The target is the alpha-ketoglutarate-dependent dioxygenase AlkB from Actinomycetota.

Target sequence: MLAAQGSLLDSATEPTYDPAFGAATRTDLGRGAWLEVVPGWLAGAETLLDRVLEAAPWAAHERWMYDKVVAEPRLSTRGWSDPPDPVLGMAAVLGRRYELDLSAVSANLYRDGRDSVAWHGDTAGRRVATTVVAILVLGAPRRFLLRPRGGGLAHKMTPAHGDLLVMGGTCQRTWEHAVPKCAAAGVRVALMFREPGVF

Starting nanobody (VHH) sequence: QVQLQESGGGLEQPGGSLRLSCATSGVISSFIFLGWYRQAPGKQRELVATFLRGKQKIYADFVEGRFTISRDNAKNTVYLQMNGLRPEDTAVYYCHAQKFTGPRFGVEDYWGQGTQVTVSS

Here is the predicted structure of the unmutated complex.
């Protein structure tokens, strides 16, 4: 009872992240794009997952694609200006490492294996030669696929709970990424950090 | 094993109202998601409204304020109040629940048999 009472009275274990990026491995993707993976960048990821699930303004969206409206098979945030602690601190640390303002925070929620996102690049609405998209994975691992536009060798990876994935350089214009459907998967959140006003 | 039973579907005129009910065999607070999906002929099943962790109400954009999700914890029942019905709302409406089960972050989904809602054109 004392441990349970302490848990009810105290905050859950505070999420922590590595400001030195000690586990980072960078891959030159070619075409001016790079990928950085930082396994275990976040500790206490379960606490953050709970905070994001509870606080995020989730919505079910439809998107126009060419000549039809397509339902997005996932939940997404829109206009999220007050994310839970310590997300803005993470944005600041990411901004220092990649030398960009990465304070535009959003999230996608994959409820199970039926949720997915098709091949895409995050499209810039402005003239930006390069940018950074950082993705913090919370929850169940999902396959993440990365292929060059127009064809070529694809990368396949399965970032785990608490892993950081960072796409940079020209990646959003020269490569595409996807999270395919699968037969079974648990809840997964992608917490995304991007330049304000670029996406 | 969670069982879900829908009721309250039927035929209605445009602008009319219906109230759907879903009785659950499980405790409502134990669900990650508990709510409503629909499937029209020739279309994929789509979210209408759901509770997240019994707190946040999430609505699809097409609802446009016309539907309200609610619940009665004592009766283990979730409701969908549907107002301002349109012919486009014609579909089978399914109760859906999701729970964390087994290994870390694993989930199990439960579906009812569905209840038909028809809005005349």
């Amino acid at each position: 009872m004392l441990a349970a009472q302490g848990s009810l009275l105290d905050s859950a274990t505070e999420p922590t992240y590595d400001p030195a990026f000690g586990a980072a491995t960078r891959t030159d993707l070619g075409r001016g794009a790079w990928l950085e993976v930082v396994p275990g960048w976040l500790a206490g990821a379960e606490t953050l997952l709970d905070r994001v699930l509870e606080a995020a303004p989730w919505a079910a969206h439809e998107r126009w694609m060419y000549d039809k409206v397509v339902a997005e098979p996932r939940l997404s945030t829109r206009g999220w200006s007050d994310p839970p602690d310590p997300v803005l601190g993470m944005a600041a640390v990411l901004g220092r490492r990649y030398e960009l303002d990465l304070s535009a925070v959003s999230a996608n929620l994959y409820r199970d294996g039926r949720d997915s996102v098709a091949w895409h690049g995050d499209t810039a609405g402005r003239r930006v030669a390069t940018t950074v998209v950082a993705i913090l994975v919370l929850g169940a691992p999902r396959r993440f696929l990365l292929r060059p536009r127009g064809g070529g060798l694809a990368h396949k990876m399965t970032p785990a709970h608490g892993d950081l994935l960072v796409m940079g350089g020209t990646c959003q214009r020269t490569w595409e990424h996807a999270v395919p459907k699968c037969a079974a998967a648990g809840v997964r959140v992608a917490l995304m950090f991007r330049e304000p006003g670029v996406f | 094993q969670v069982q879900l039973q829908e009721s309250g579907g039927g035929l209605e005129q445009p602008g009319g109202s219906l109230r759907l009910s879903c009785a659950t065999s499980g405790v409502i607070s134990s669900f990650i998601f508990l709510g409503w999906y629909r499937q029209a002929p020739g279309k994929q099943r789509e979210l209408v409204a759901t509770f997240l962790r019994g707190k946040q109400k999430i609505y699809a954009d097409f609802v446009e304020g016309r539907f309200t999700i609610s619940r009665d914890n004592a009766k283990n029942t979730v409701y969908l109040q549907m107002n301002g019905l349109r012919p486009e709302d014609t579909a089978v409406y399914y109760c859906h629940a999701q729970k964390f089960t087994g290994p870390r972050f694993g989930v199990e989904d439960y579906w009812g048999q569905g209840t038909q809602v028809t809005v005349s054109s």

All structures and binding outcomes described here are computed predictions, not measurements.

## Mutant 1: R104W

With R104W in CDR3, the nanobody is predicted to engage the target about as well as the starting design does. The arginine forms a salt bridge with target E46, whereas the tryptophan finds no lasting partner, and binder V107 gains a contact with target V187. The salt bridge appears dispensable, or else the new packing offsets its loss. The starting design remains the parent sequence.

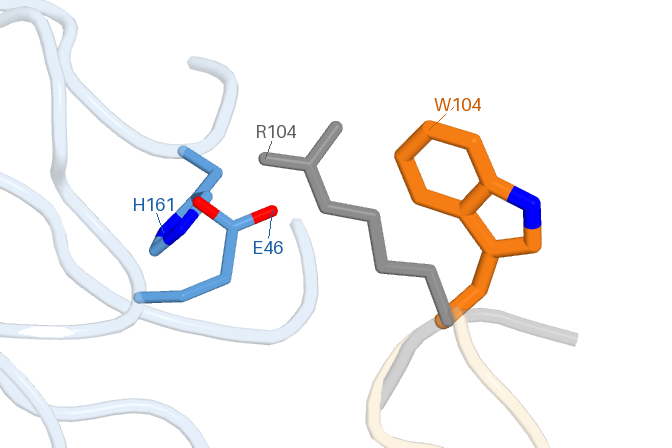
R104W beside target E46 and H161, with the old side chain in gray, the new one in orange and target residues in blue. Each close-up shows one of several predicted models, with close polar atoms joined by dashes; the discussion ignores those that don't recur across predictions.

## Mutant 2: F105M

With F105M in CDR3, the modelled complex seems more loosely bound. The parent's phenylalanine rests against target E46, L49, G139, A140 and H161, while its backbone hydrogen-bonds to that of target V187. The mutant cannot be placed reliably, but a flexible thioether is probably a poor substitute for a broad, rigid ring on this surface. F105 is retained.

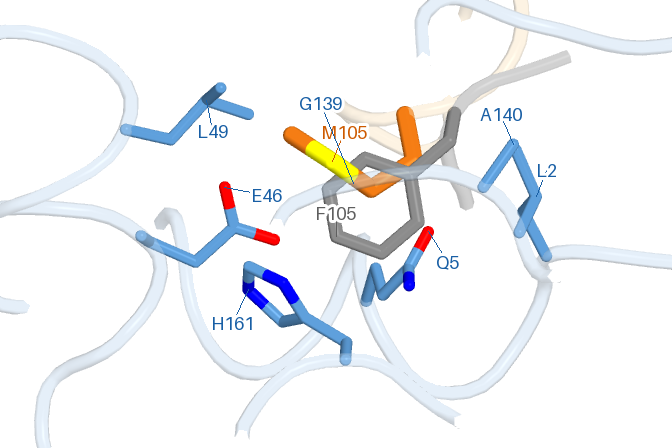
F105M among target residues including E46, L49, G139, A140 and H161.

## Mutant 3: I58Y

For I58Y in CDR2, predicted affinity falls far below that of the parent sequence. Binder I58 makes a hydrophobic contact with target W58, and with tyrosine in its place no dependable binding geometry emerges. The larger phenolic ring may not fit where the compact, branched side chain does. The mutation is discarded.

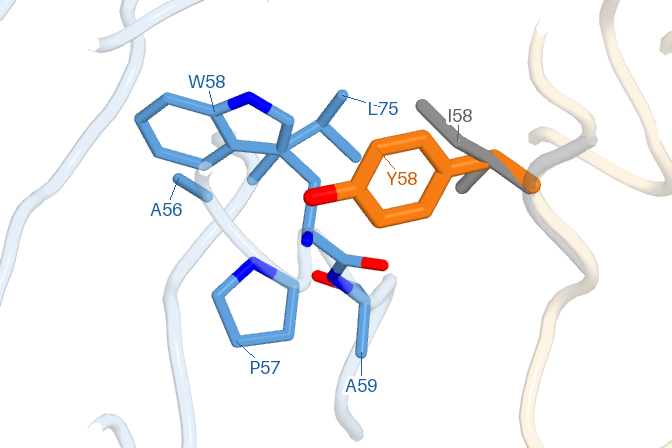
I58Y laid onto the parent's pose, near target A56, P57, W58, A59 and L75.

## Mutant 4: F105A

Relative to the parent sequence, F105A is predicted to strongly disfavor complex formation. Alanine removes the ring that lies between target E46, L49 and the surrounding loops, and the mutant's position on the target becomes uncertain. The penalty exceeds that of methionine, which suggests that this site rewards side-chain surface. The parent is unchanged.

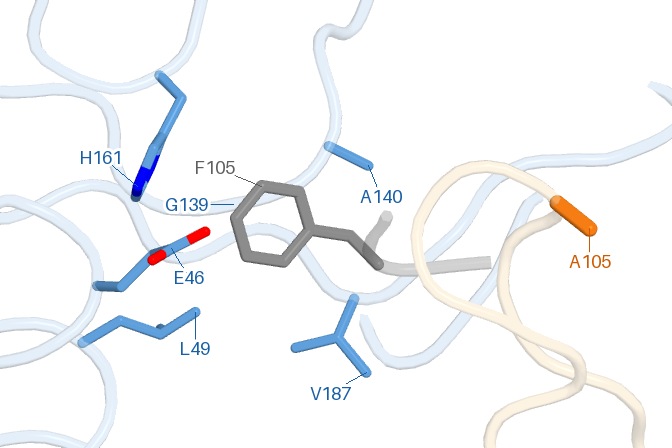
F105A superimposed on the parent's pose, with target E46, L49, G139, A140, H161 and V187.

## Mutant 5: Q98D

With Q98D in CDR3, the target is expected to be engaged far less well than by the parent sequence. The glutamine hydrogen-bonds to the backbone of target R111; the aspartate mutant yields no trustworthy arrangement. Aspartate is shorter and would bring a negative charge toward target D112, either of which could outweigh any attraction to R111. Q98 stays.

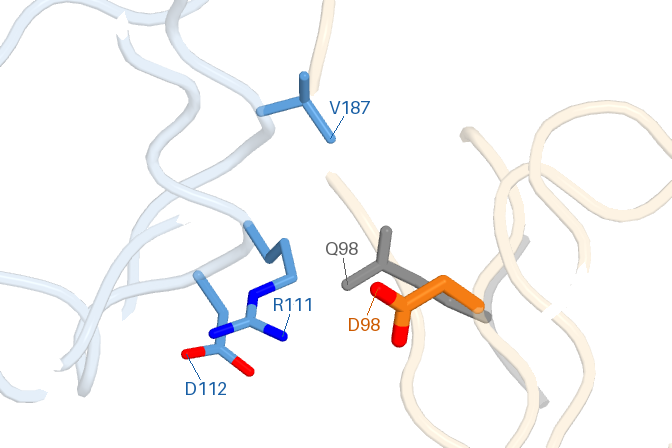
Q98D with target R111, D112 and V187.

## Mutant 6: F105W

With F105W, the computed complex seems more tightly bound. Tryptophan preserves the packing against target E46, G139, A140 and H161 and the backbone hydrogen bond with target V187. It gives up the contact with target L49 but adds a hydrogen bond to E46.

Among the residues tried here, alanine fares worst, followed by methionine, phenylalanine and tryptophan. That order fits a site that prefers a large aromatic face, with the indole NH offering the carboxylate a donor that phenylalanine lacks. This mutant becomes the parent sequence.

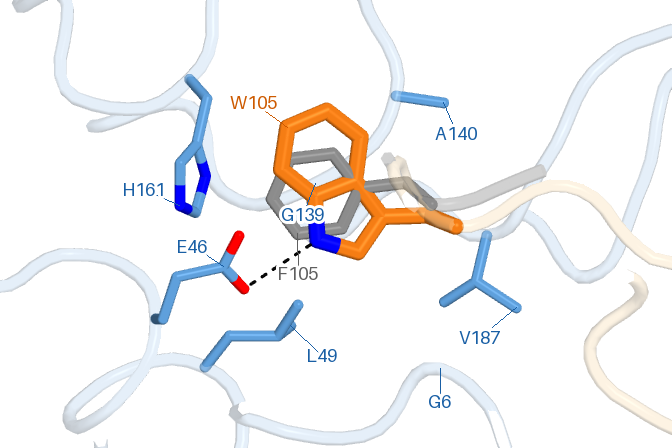
F105W among target residues including E46, L49, G139, A140, H161 and V187.

## Mutant 7: I58S, F100S and D109S

Combining I58S in CDR2 with F100S and D109S in CDR3 brings a steep decline in predicted affinity. In the parent, I58 lies against target W58 and A59, F100 against target A4 and V187, and D109 close to the like charge of target D112. The triple mutant has no well-defined placement. Stripping two hydrophobic contacts plausibly costs more than relieving a repulsion returns, although the three effects cannot be separated. None is carried forward.

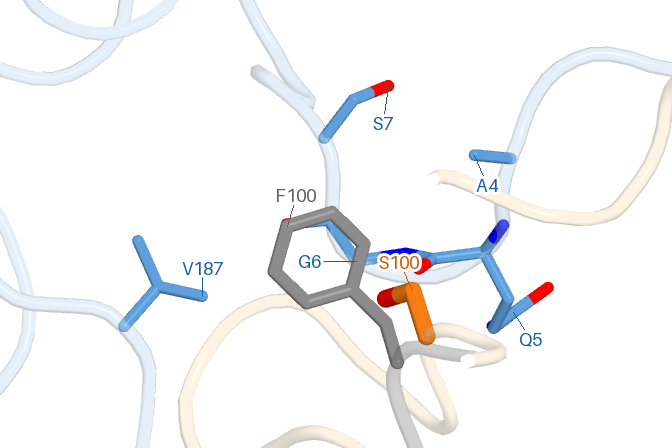
F100S laid onto the parent's pose, with target A4, Q5, G6, S7 and V187.

## Mutant 8: Q56K

Compared with the parent sequence, Q56K in CDR2 is predicted to disfavor binding. Glutamine hydrogen-bonds to the backbone of target A56 and W58, whereas lysine bonds to that of target E54 and A56. Binder L52 also loses its packing against target W58. An amide can both donate and accept hydrogen bonds, while an ammonium group only donates, and the resulting shift may loosen the hold around W58 in this background. The parent keeps Q56.

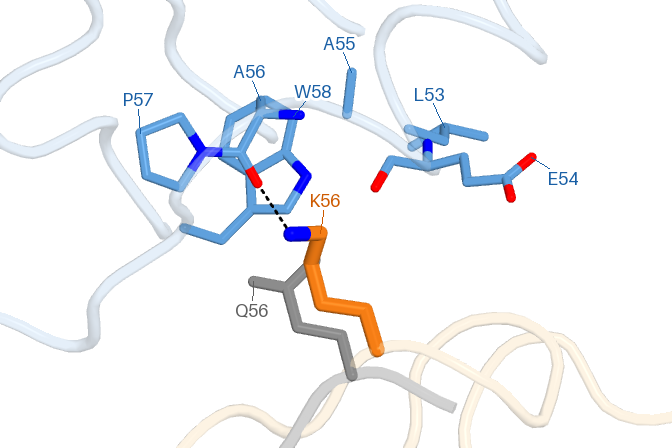
Q56K alongside the target segment from L53 to W58.

## Mutant 9: L52D

With L52D in CDR2, modelled engagement of the target is much poorer than for the parent sequence. Leucine offers a nonpolar surface to target W58, and the aspartate mutant settles into no convincing orientation. A carboxylate is costly to remove from water and would probably gain little beside the indole ring. L52 is kept.

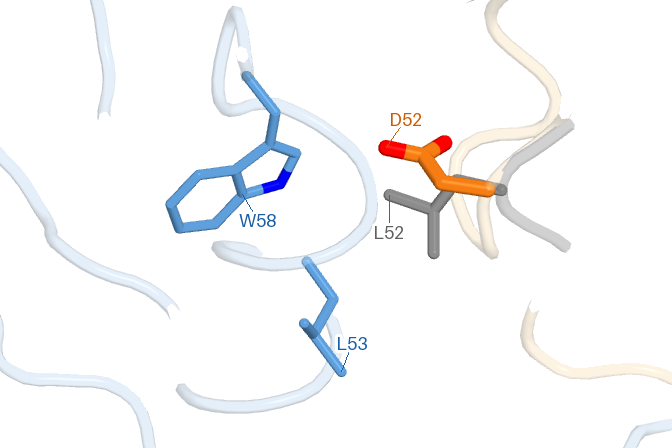
L52D overlaid on the parent's pose, next to target L53 and W58.

## Mutant 10: L52R

With L52R, the predicted complex seems far more loosely bound. The leucine that meets target W58 is again replaced, and the mutant's contacts cannot be assigned with confidence. Since both a short anion and a long cation fare badly, the position likely needs a nonpolar side chain of moderate size. The parent sequence stands.

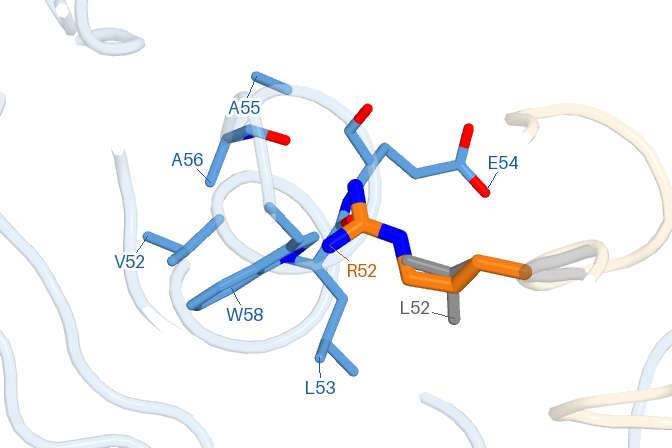
L52R laid onto the parent's pose, with target V52 through A56 and W58.

## Mutant 11: D109N

For D109N in CDR3, predicted affinity improves on that of the parent sequence. Binder D109 sits near target D112, putting two negative charges close together. Asparagine has almost the same shape but is neutral, and it forms a hydrogen bond with D112. Binder W105 also gains packing against target P141. Turning a repulsion into a hydrogen bond is the simplest explanation for the gain, and D109N joins F105W in the parent sequence.

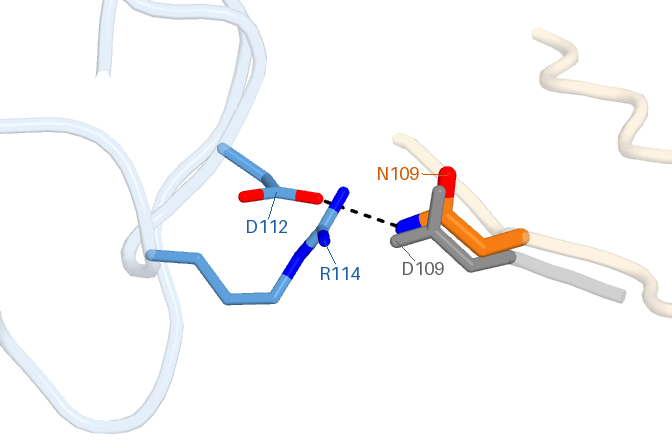
D109N with target D112 and R114.

## Mutant 12: Q56K

Relative to the updated parent sequence, Q56K is again computed to disfavor complex formation. Its backbone partners shift as before, from target A56 and W58 to target E54 and A56. This time the contact lost elsewhere is between binder I58 and target A59. In both backgrounds the lone lysine mutation comes with a loss of neighboring CDR2 packing, which may account for the penalty. This mutant is set aside.

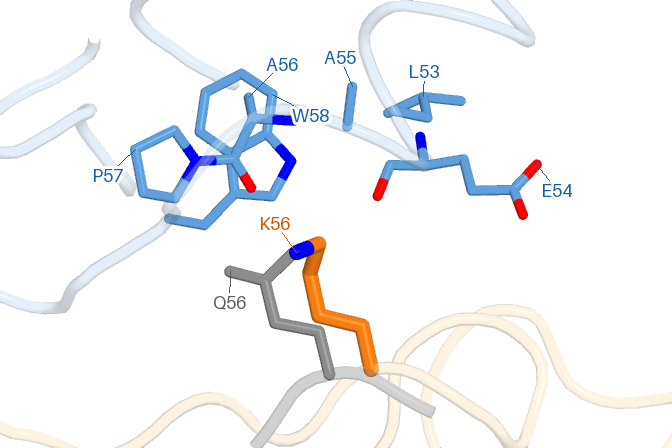
Q56K with target L53, E54, A55, A56, P57 and W58.

## Mutant 13: N109Y

With N109Y in place, the nanobody is predicted to engage the target far more weakly than the parent sequence does. Tyrosine trades the hydrogen bond to target D112 for packing against that residue, and reaches the backbone of target A185 with a new hydrogen bond. An aromatic ring may be a poor neighbor for the carboxylate, but the contacts alone do not explain so large a loss. N109 is retained.

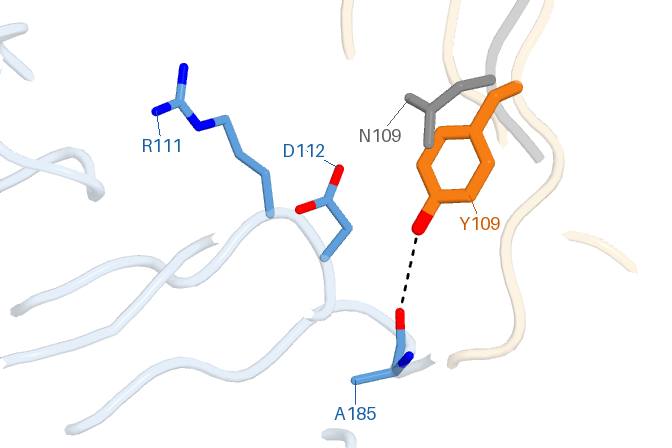
N109Y with target R111, D112 and A185.

## Mutant 14: G106N, V107W and N109K

With G106N, V107W and N109K together in CDR3, the modelled complex seems much less tightly bound. In the parent, G106 only grazes target G186, V107 lies lightly against target R111, D112 and A185 through V187, and N109 hydrogen-bonds to D112. No reliable bound structure is obtained, so there is no evidence that lysine pairs with D112. Added bulk or the loss of glycine's flexibility could distort the loop, but no single mutation can be blamed. All three are dropped.

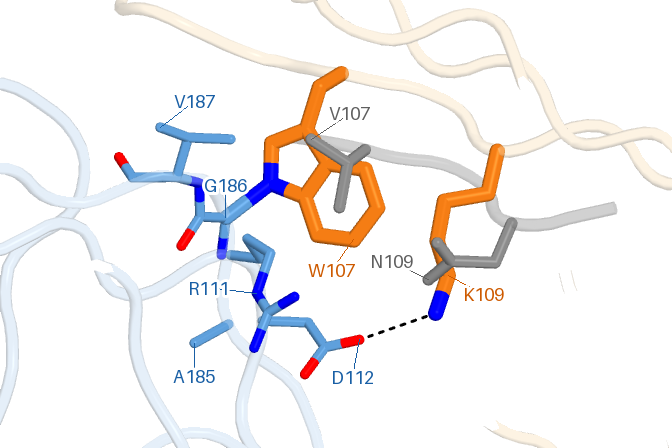
V107W and N109K with target R111, D112, A185, G186 and V187.

## Mutant 15: I32L, Q56K and Q98M

For I32L in CDR1, Q56K in CDR2 and Q98M in CDR3 together, predicted affinity rises above that of the parent sequence. Binder residue 32 stays peripheral, now brushing target L53 as well as V187. K56 makes the familiar switch to the backbone of target E54 and A56, and here also packs against target A55. M98 replaces a hydrogen bond to the backbone of target R111 with packing against that residue, whose aliphatic stem could suit methionine. Elsewhere, binder D61 gains a hydrogen bond to target H61, and binder K55 loses its salt bridge with target E54.

Because Q56K alone is unfavorable twice, its companions may either outweigh it or change how it sits, but neither is tested separately. All three mutations enter the parent sequence.

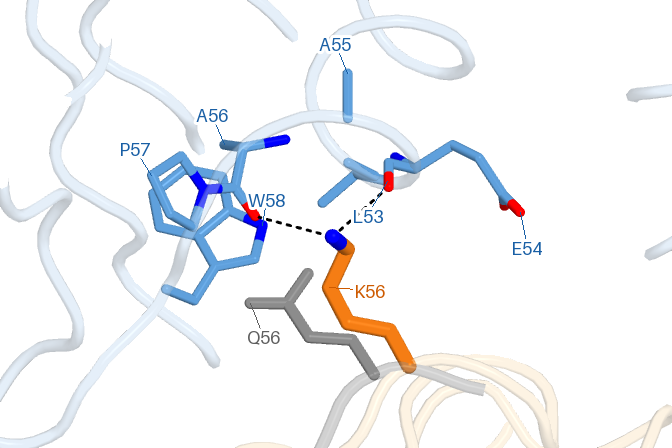
Q56K beside target residues L53 through W58.

## Mutant 16: K57E

Relative to the parent sequence, K57E in CDR2 is expected to leave complex formation essentially unaffected. Neither lysine nor glutamate makes a persistent contact with the target, although binder residues 56 and 58 both do. The side chain probably faces solvent, where a charge reversal matters little. The mutation is not adopted.

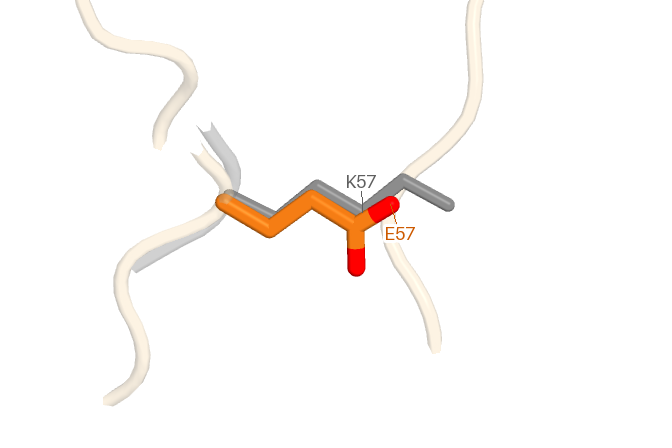
K57E, with no target residue close enough to be drawn.

## The resulting design

The best design overall is mutant 15, which carries I32L, Q56K, Q98M, F105W and D109N. It is predicted to bind far better than the starting nanobody, and its interface is modelled with confidence.

Final sequence: QVQLQESGGGLEQPGGSLRLSCATSGVISSFLFLGWYRQAPGKQRELVATFLRGKKKIYADFVEGRFTISRDNAKNTVYLQMNGLRPEDTAVYYCHAMKFTGPRWGVENYWGQGTQVTVSS

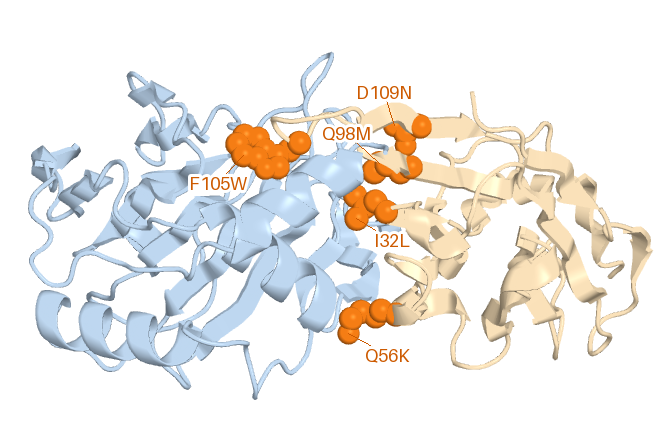
The whole final complex, with the target in pale blue, the binder in pale orange and the side chains that differ from the start as orange spheres.

## What this target asks of a binder

In CDR3, the predictions favor a large aromatic residue at binder position 105, preferably tryptophan, which covers target G139 through P141 and H161 and hydrogen-bonds to target E46. At position 109 they favor a small, neutral hydrogen-bonding partner for target D112, namely asparagine. In CDR2 they favor the aliphatic L52 and I58 against the hydrophobic patch at target L53 and W58.

Around these positions in the final model, binder F33, Y37 and M98 converge on target R111, binder F100 meets target V187, and binder R53 and D61 form salt bridges with target D50 and R78, respectively. The separate worth of these contacts is untested, and binder L32, K56 and M98 are supported only as a set. Positions 57 and 104 each tolerate the one substitution tried.

The predictions argue against charge at binder position 52, aspartate at 98 or 109, tyrosine at 58 or 109, and smaller, nonaromatic residues at 105. They also disfavor Q56K on its own, trimming several contact residues to serine at once, and enlarging positions 106, 107 and 109 together.